The target is a type II toxin-antitoxin system PemK/MazF family toxin from Flavobacteriales.

Target sequence, possibly a single domain: MAFNRGDIIEIVFELPYNESSKPHPVIIISNDDVYEQDGLYICVMITHMKSKDQYTFEITDEMLVKQGDGEFSQARCHLITNVSDEDIITNGNRNSMKLNFIERLVTHIETVALR

Starting nanobody, numbered sequentially along the chain: QVQLVESGGGSVQAGGSLRLSCAASGQTLDIFLIGWFRQAPGKEREGVAALFPDDGSTYYADSVKGRFTVSLDNAKNTVYLQMNSLKPEDTALYYCAAVLFARIRRGTPVDFQYWGQGTQVTVSA

Predicted starting complex, target first:
Amino acid sequence: MAFNRGDIIEIVFELPYNESSKPHPVIIISNDDVYEQDGLYICVMITHMKSKDQYTFEITDEMLVKQGDGEFSQARCHLITNVSDEDIITNGNRNSMKLNFIERLVTHIETVALR
Amino acid sequence: QVQLVESGGGSVQAGGSLRLSCAASGQTLDIFLIGWFRQAPGKEREGVAALFPDDGSTYYADSVKGRFTVSLDNAKNTVYLQMNSLKPEDTALYYCAAVLFARIRRGTPVDFQYWGQGTQVTVSA
């Protein structure tokens, strides 16, 4: 199973209260070599939060490969996680970010969280 | 980091109601999963209810479903636990807790990072 850098996928959160799972959207930012090495994707979390701070990368419909409906608000550039195939809802590829915007997102992550 | 302070505990007769508050400071709640827990004397701490402030999703233990309601006041950065139809077995020390949702992993019990001091709820027969 292969997803690409820039794909917006849904991962499963397992909850402690008799609930089996909650889907949550993330963006894949890692390259193919990471997956080939360890079967993992590096992802950044998406939120519905409308307020902005230094960690915000705003997501707009023009950035998306498929026509959007305003369903995403921002990526939280300090909230980075790794994800394996078993964490991903297989029919949950919701959209993808266009290549030039992926590069801007990764640059923002570096600027606010990694330097 | 986020600091959590519970309030609203007290004594009530069976069938009564109480509302607990969990006031958060230091960070906005929208990047956390918020949980309510309780621990009765001689028992293990157990999860009661949870809230994702980001999308408003709520979750409840079966023992409280239909009786307890968790809610959020964004303006006050405060989560509430409304407890109705209280029973003696609801007697416990009640805690709120928070964990960054980026730390939640499939197949691993959620390990909450931040805890309040707790507020006592006592329900008499």

Every structure and binding effect described here is a computational prediction, not a measurement.

Round 1 makes two replacements, Leu29Phe + Arg106Asn. Leu29, in CDR1, has no steady contact with the target. Arg106, in CDR3, forms a salt bridge with the target's Glu14, lies against Asp87 and hydrogen-bonds to the backbone of Glu86. The variant's predicted binding is stronger than the starting design's, so it becomes the parent.

The pose shifts, with Phe29 resting on the target's Ser51 and Asn106 hydrogen-bonding to Asp87. The binder's Asp30 also gains a salt bridge to Arg76, and its Val110 pairs backbone to backbone with Glu14. The benefit may come from this resettling as much as from either side chain.

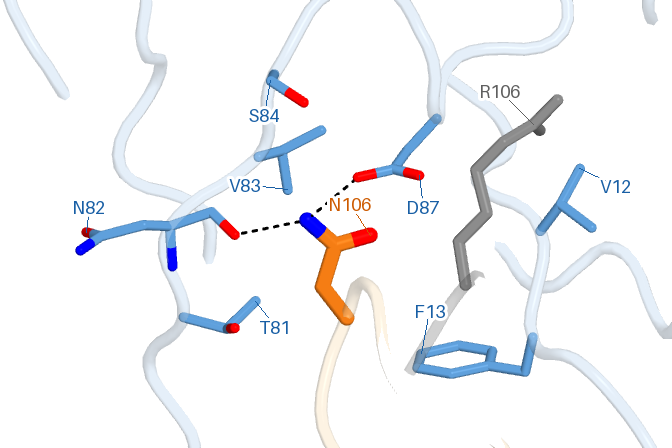
Arg106Asn near the target's Thr81, Asn82 and Asp87, with the old binder laid onto the new pose, the old side chain in gray, the new one in orange and target residues in blue. Here and below, any dashes link polar atoms that lie close in one sampled model; only those that persist from model to model count as bonds in the text.

Round 2 tries Ile104Arg + Phe112Arg in CDR3, where Ile104 packs against the target's Phe13 and Phe112 against its Pro16. Together they are predicted to hurt binding, and the parent stays.

In a shifted pose, Arg104 keeps Phe13, hydrogen-bonds to Asn82 and forms a salt bridge with Asp87. But Arg112 finds no steady partner, and the binder's Phe101 leaves His24 and Thr47. The new polar bonds apparently do not repay the lost packing.

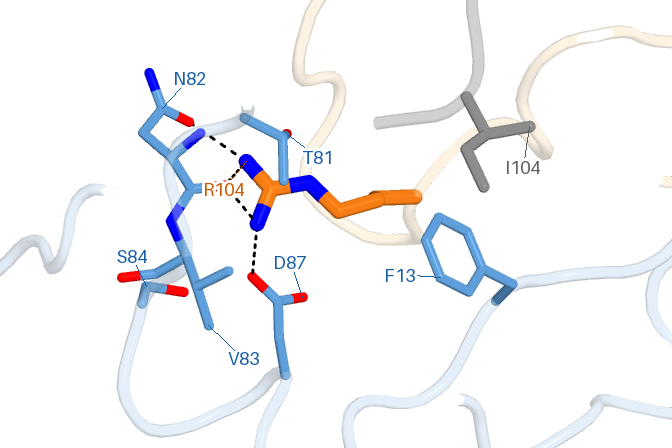
Ile104Arg beside the target's Phe13, Asn82 and Asp87, with the old binder laid onto the new pose.

Round 3 is Phe52Leu, at a CDR2 position that sits against the target's Leu15 and Lys22. Binding is expected to fall sharply relative to the parent.

The variant has no reliable pose, so its contacts cannot be read. Leucine is hydrophobic too, but it may lack the flat surface needed to cover both Leu15 and the long stem of the lysine.

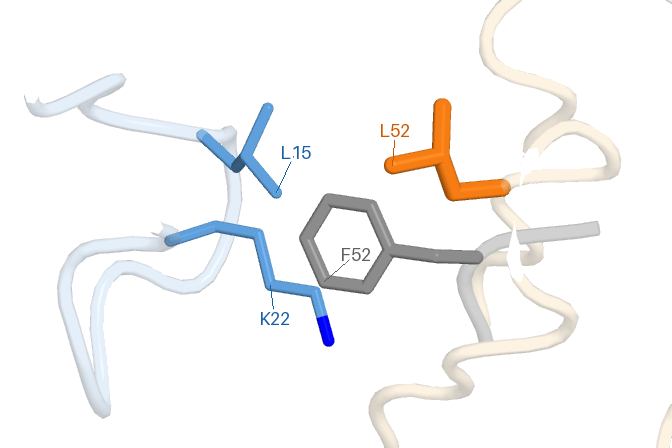
Phe52Leu with the target's Leu15 and Lys22.

Round 4 pairs Leu33Val + Asp54Asn. Leu33, in CDR1, only grazes the target's Leu15. Asp54, in CDR2, nestles against Thr47 and His48, hydrogen-bonding to the histidine and to the backbone of His48 and Met49. In the prediction, this pair falls far behind the parent.

Again no trustworthy pose emerges. Asparagine trades an acceptor oxygen for a donor and removes the charge, which could upset those bonds, though the shorter valine may also be responsible.

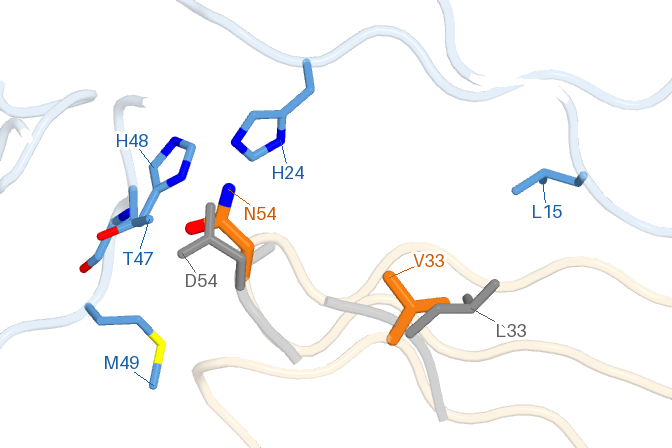
Leu33Val + Asp54Asn laid onto the parent's pose, near the target's Leu15, Thr47, His48 and Met49.

Round 5 brings Ser57Asp + Phe112Ile. Ser57, in CDR2, hydrogen-bonds to the target's Lys22, while Phe112 rests on Pro16. Modelled binding is much stronger than the parent's, and both replacements are carried forward.

Asp57 turns the hydrogen bond into a salt bridge, and Ile112 keeps the contact with Pro16. In CDR1, Phe32 now reaches the target's Leu15 and Lys22, and Leu33 reaches Tyr17. Extra negative charge beside the lysine is an appealing explanation, but neither replacement is tested alone.

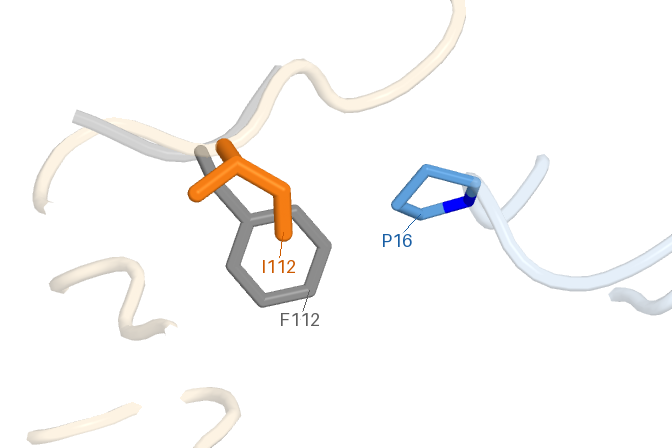
Phe112Ile next to the target's Pro16.

Round 6 tests Asp54Glu + Pro109Thr. Asp54 holds the target's stretch from Thr47 to Met49, and Pro109, in CDR3, leans on Glu14. The computed effect is to weaken binding, so neither is kept.

Glu54 gains a hydrogen bond to His24 but loses those to the His48 side chain and the Met49 backbone. Thr109 hardly meets Glu14. Glutamate may be too long for this spot, and losing proline may loosen the loop.

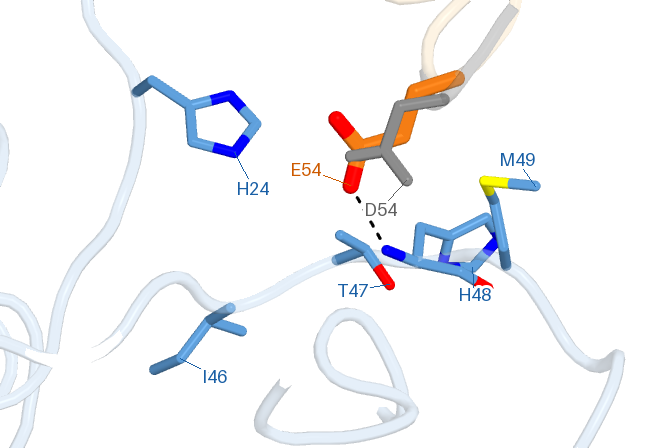
Asp54Glu among the target's His24, Thr47, His48 and Met49.

Round 7 combines Phe29Lys + Asp54Leu. By now Phe29 lies against the target's Ser51, Asp53 and Arg76, and Asp54 has its hydrogen bonds to His48 and Met49. Predicted binding drops far below the parent's.

Lys29 merely brushes Lys52 and Asp53. Leu54 touches Thr47 and Met49 and keeps a bond to His48 through its backbone, but its side chain cannot hydrogen-bond. Weakening two anchors at once probably explains the large loss.

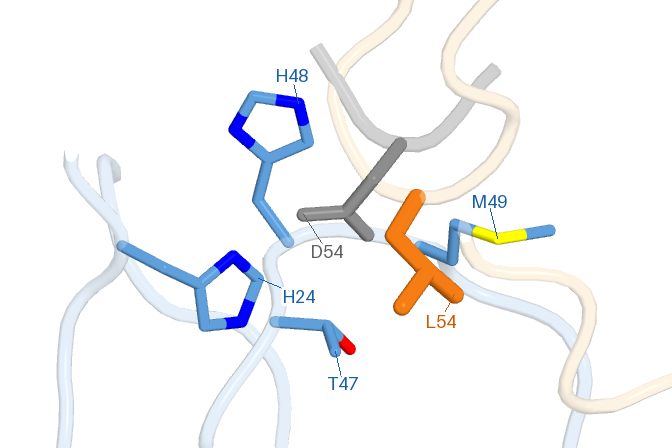
Asp54Leu facing the target's Thr47, His48 and Met49.

Round 8 introduces Gly35Ile + Gly107Tyr. Gly35, in CDR1, is just within reach of the target's Tyr17, and Gly107, in CDR3, of its Asp87. The variant trails the parent by a wide predicted margin.

Ile35 packs against Pro16 and Tyr17, while Tyr107 only skims Glu14. The pose moves, drawing the binder's Phe29 off Ser51 and its Phe32 off Leu15 and Lys22. The added bulk may displace better contacts than it makes.

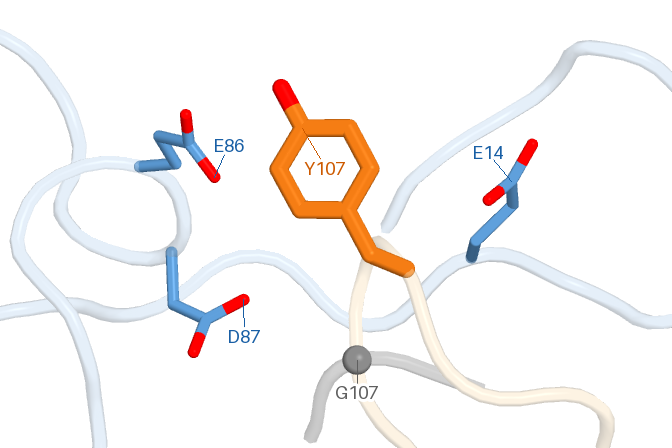
Gly107Tyr near the target's Glu14, Glu86 and Asp87.

Round 9 is Asp30Ser + Asp55Tyr. In CDR1, Asp30 touches the target's Met49 and forms a salt bridge with Arg76. In CDR2, Asp55 forms one with Lys22. Computed binding is far weaker than the parent's.

Ser30 has no lasting contact. Tyr55 spreads over Lys22, His24, Pro25 and His48 and hydrogen-bonds to His24, yet that broad contact seems a poor exchange for the charge pairing lost at both sites.

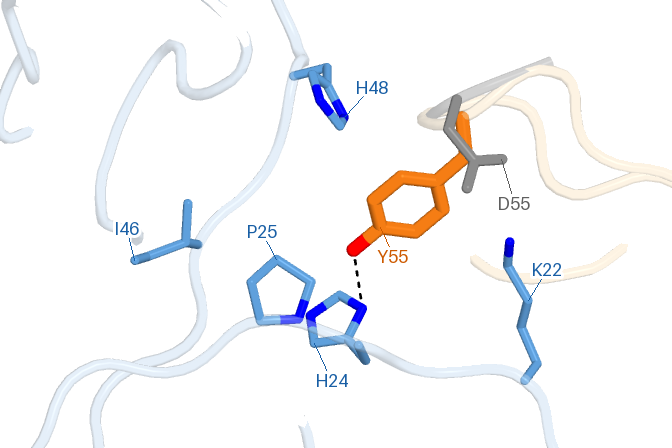
Asp55Tyr against the target's Lys22, His24, Pro25 and His48.

Round 10 makes the single replacement Arg103Asn, at a CDR3 position with no steady target contact. It is predicted to help binding, and the variant takes over as the parent.

Asn103 has no steady partner either, and the binder's Asn106 loses a hydrogen bond to Thr81, so the contacts do not explain the gain. An effect on loop shape or overall charge is possible.

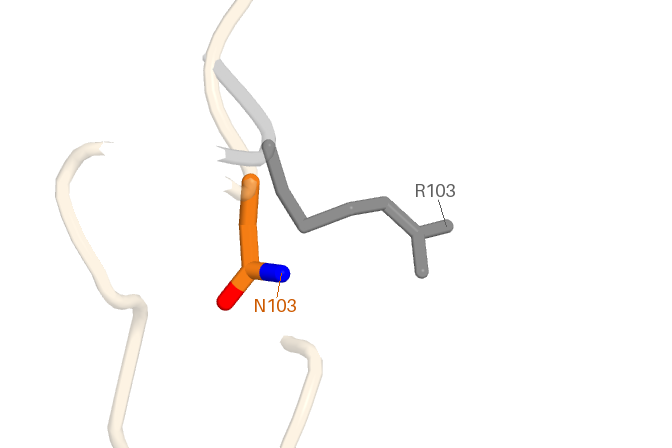
Arg103Asn, with no target residue close enough to draw.

Round 11 tries Leu33Pro + Ile104Gln. Leu33 packs against the target's Tyr17, and Ile104 against its Phe13 and Met45. Binding is expected to decrease steeply, leaving the parent in place.

Pro33 meets Phe13 instead, and Gln104 makes no stable contact. As the pose shifts, the binder's Phe29 loses Ser51, Asp53 and Arg76. Proline may distort CDR1, and polar glutamine is probably a poor partner for a hydrophobic patch.

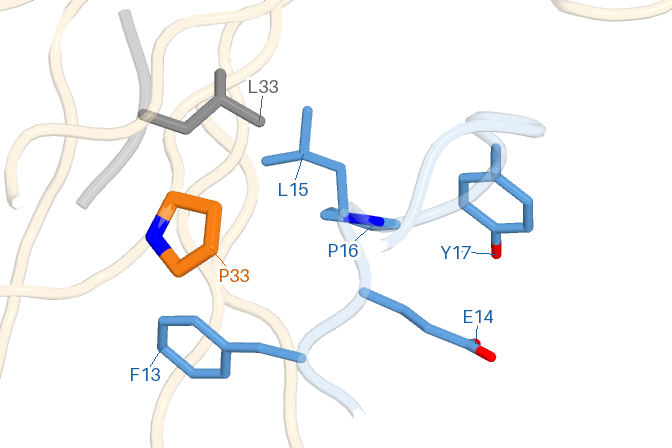
Leu33Pro beside the target's stretch from Phe13 to Tyr17.

Round 12 pairs Phe29Leu + Pro109Gly, removing the ring that covers the target's Ser51, Asp53 and Arg76 and the proline that rests on its Glu14. The pair underperforms the parent in the prediction.

Leu29 does not stay in contact, and Gly109 only grazes Pro16. The pose changes, and the binder's Asp30 loses its salt bridge to Arg76. This suggests that Phe29 helps seat CDR1, although a more flexible CDR3 could contribute too.

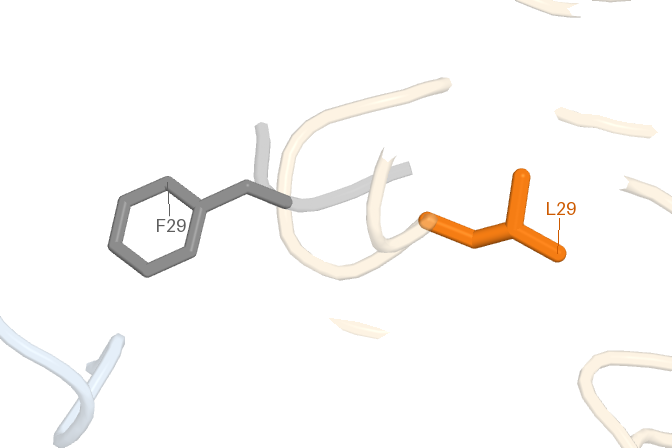
Phe29Leu with the old binder laid onto the new pose and no target residue near enough to draw.

Round 13 takes Phe29Leu + Asp54Leu, changing both the ring beside the target's Arg76 and the aspartate bonded to its His48 and Met49. Modelled binding is much weaker than the parent's.

No dependable pose is found. Each replacement has appeared in an earlier pair with disrupted contacts, and together they may leave too little to hold this side of the interface.

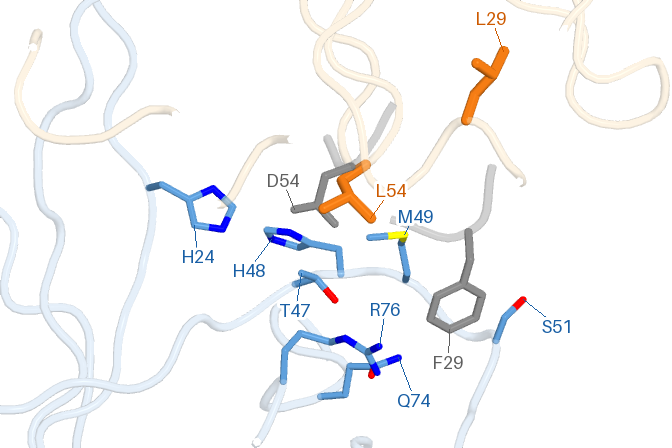
Phe29Leu + Asp54Leu laid onto the parent's pose, near the target's His48, Met49, Ser51 and Arg76.

Round 14 tests Phe29Trp + Ala102Phe. Phe29 spans the target's Ser51, Asp53 and Arg76, while Ala102, in CDR3, scarcely reaches Leu79. These replacements are predicted to hurt binding badly.

Trp29 keeps Ser51 and hydrogen-bonds to Asp53, but no longer packs against Arg76. Phe102 makes little more contact than alanine, and the binder's Asn106 loses its hydrogen bond to Asp87. Either larger ring could be disturbing the fit.

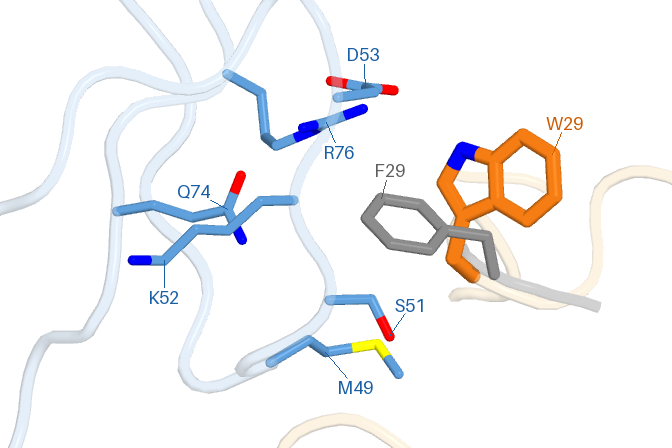
Phe29Trp near the target's Ser51, Asp53 and Arg76.

Round 15 changes only Asp30Leu, at the residue that touches the target's Met49 and pairs with its Arg76. Expected binding decreases relative to the parent.

Leu30 makes just a glancing contact with Arg76, and the neighboring Phe29 loses that arginine as well. Since serine also failed to engage here, the negative charge is probably what matters.

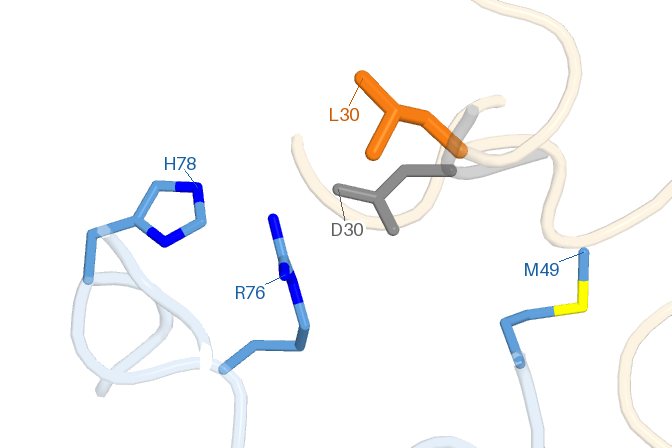
Asp30Leu with the target's Met49, Arg76 and His78.

Round 16 is Asp54Glu + Pro109Arg, again replacing the aspartate at the target's His48 and Met49 and the proline at its Glu14. The computed result is far behind the parent.

Glu54 once more swaps the bonds to the His48 side chain and Met49 backbone for one to His24. Arg109 forms no salt bridge with Glu14, despite their opposite charges. The binder's Thr108 gains contacts, but its Asn106 loses hydrogen bonds to Asn82 and Asp87. As Glu54 also appears in the milder round 6, the extra cost may come from arginine rearranging CDR3, though the parent has changed since then.

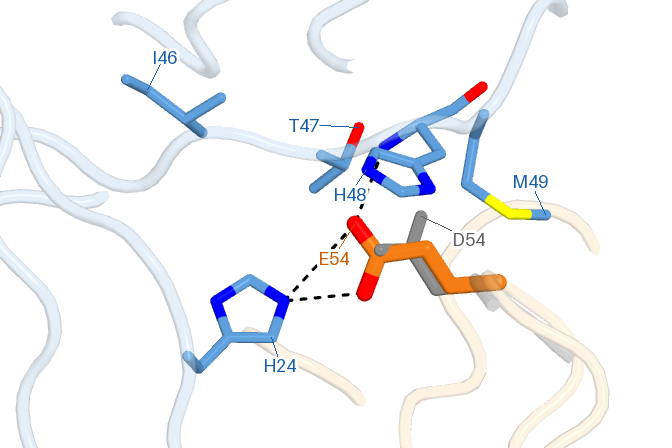
Asp54Glu beside the target's His24, Thr47, His48 and Met49.

Round 17 tries the reversal Asn106Arg. Asn106 sits against the target's Thr81 and hydrogen-bonds to Asp87 and the backbone of Asn82. Predicted binding is weaker than the parent's.

Arg106 looks well connected, packing against Ile11 and Phe13, bonding to Asn82 and forming a salt bridge with Asp87. However, the binder's Val110 loses its packing on Glu14 and Pro16. The compact asparagine probably lets the rest of the loop sit closer.

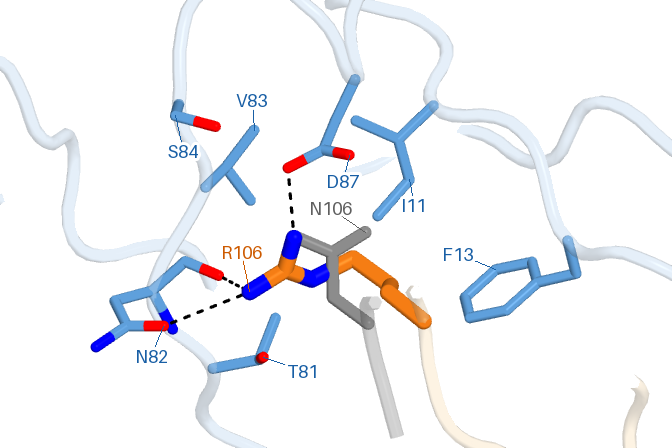
Asn106Arg among the target's Ile11, Phe13, Asn82 and Asp87.

Round 18 makes Phe52Trp, at the ring that lies against the target's Leu15 and Lys22. It is predicted to hurt binding severely and is not kept.

Trp52 touches the same residues, while the binder's Tyr59 loses Ser20, a small change that does not explain so large a drop. With leucine also faring poorly, the site seems closely matched to phenylalanine's size and shape.

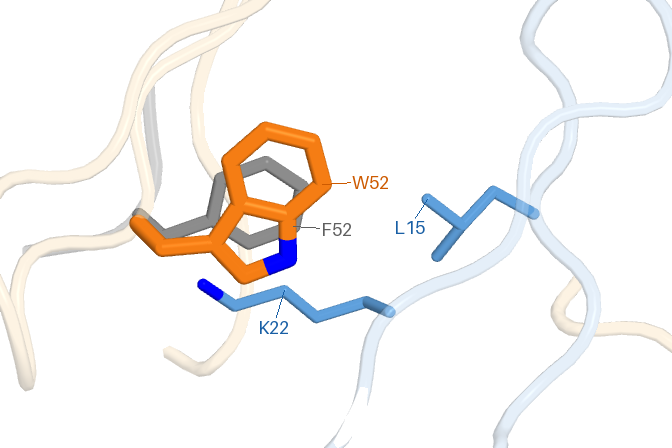
Phe52Trp with the target's Leu15 and Lys22.

The best design overall is the parent from round 10, carrying Leu29Phe + Ser57Asp + Arg103Asn + Arg106Asn + Phe112Ile. Its interface is modelled with confidence, and its predicted binding is far stronger than the starting design's.

Final sequence: QVQLVESGGGSVQAGGSLRLSCAASGQTFDIFLIGWFRQAPGKEREGVAALFPDDGDTYYADSVKGRFTVSLDNAKNTVYLQMNSLKPEDTALYYCAAVLFANIRNGTPVDIQYWGQGTQVTVSA

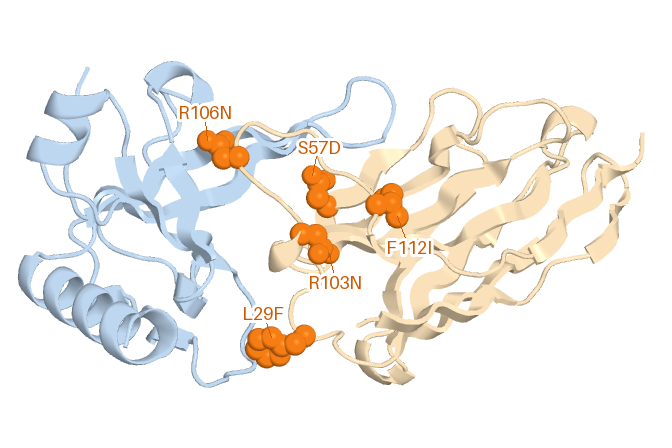
The whole final complex, with the target in pale blue, the binder in pale orange and the side chains that differ from the start as orange spheres.

For this target, the predictions favor hydrophobic cover along Phe13 to Tyr17. The binder supplies it with Phe52 on Leu15, Ile104 on Phe13 and Met45, and Val110 and Ile112 on Pro16. Its Leu33, Phe37 and Tyr59 gather around Tyr17, and its Phe101 covers His24, Met45 and Thr47.

Around that packing, they favor short acidic side chains: binder Asp30 for the target's Arg76, Asp55 and Asp57 for Lys22, and Asp54 for His48 and Met49. They also favor phenylalanine at binder position 29 and asparagine at 103 and 106. Single replacements support the choices at 30, 52, 103 and 106, while the evidence at 29, 54, 55, 57, 104 and 112 comes only from pairs.

The predictions argue against resizing Phe52, removing those aspartates, replacing Pro109, adding bulk at the binder's Gly35 and Gly107, or placing arginines in CDR3 to reach the target's acidic residues. A side chain that gains contacts of its own can still lower predicted binding when its neighbors lose theirs.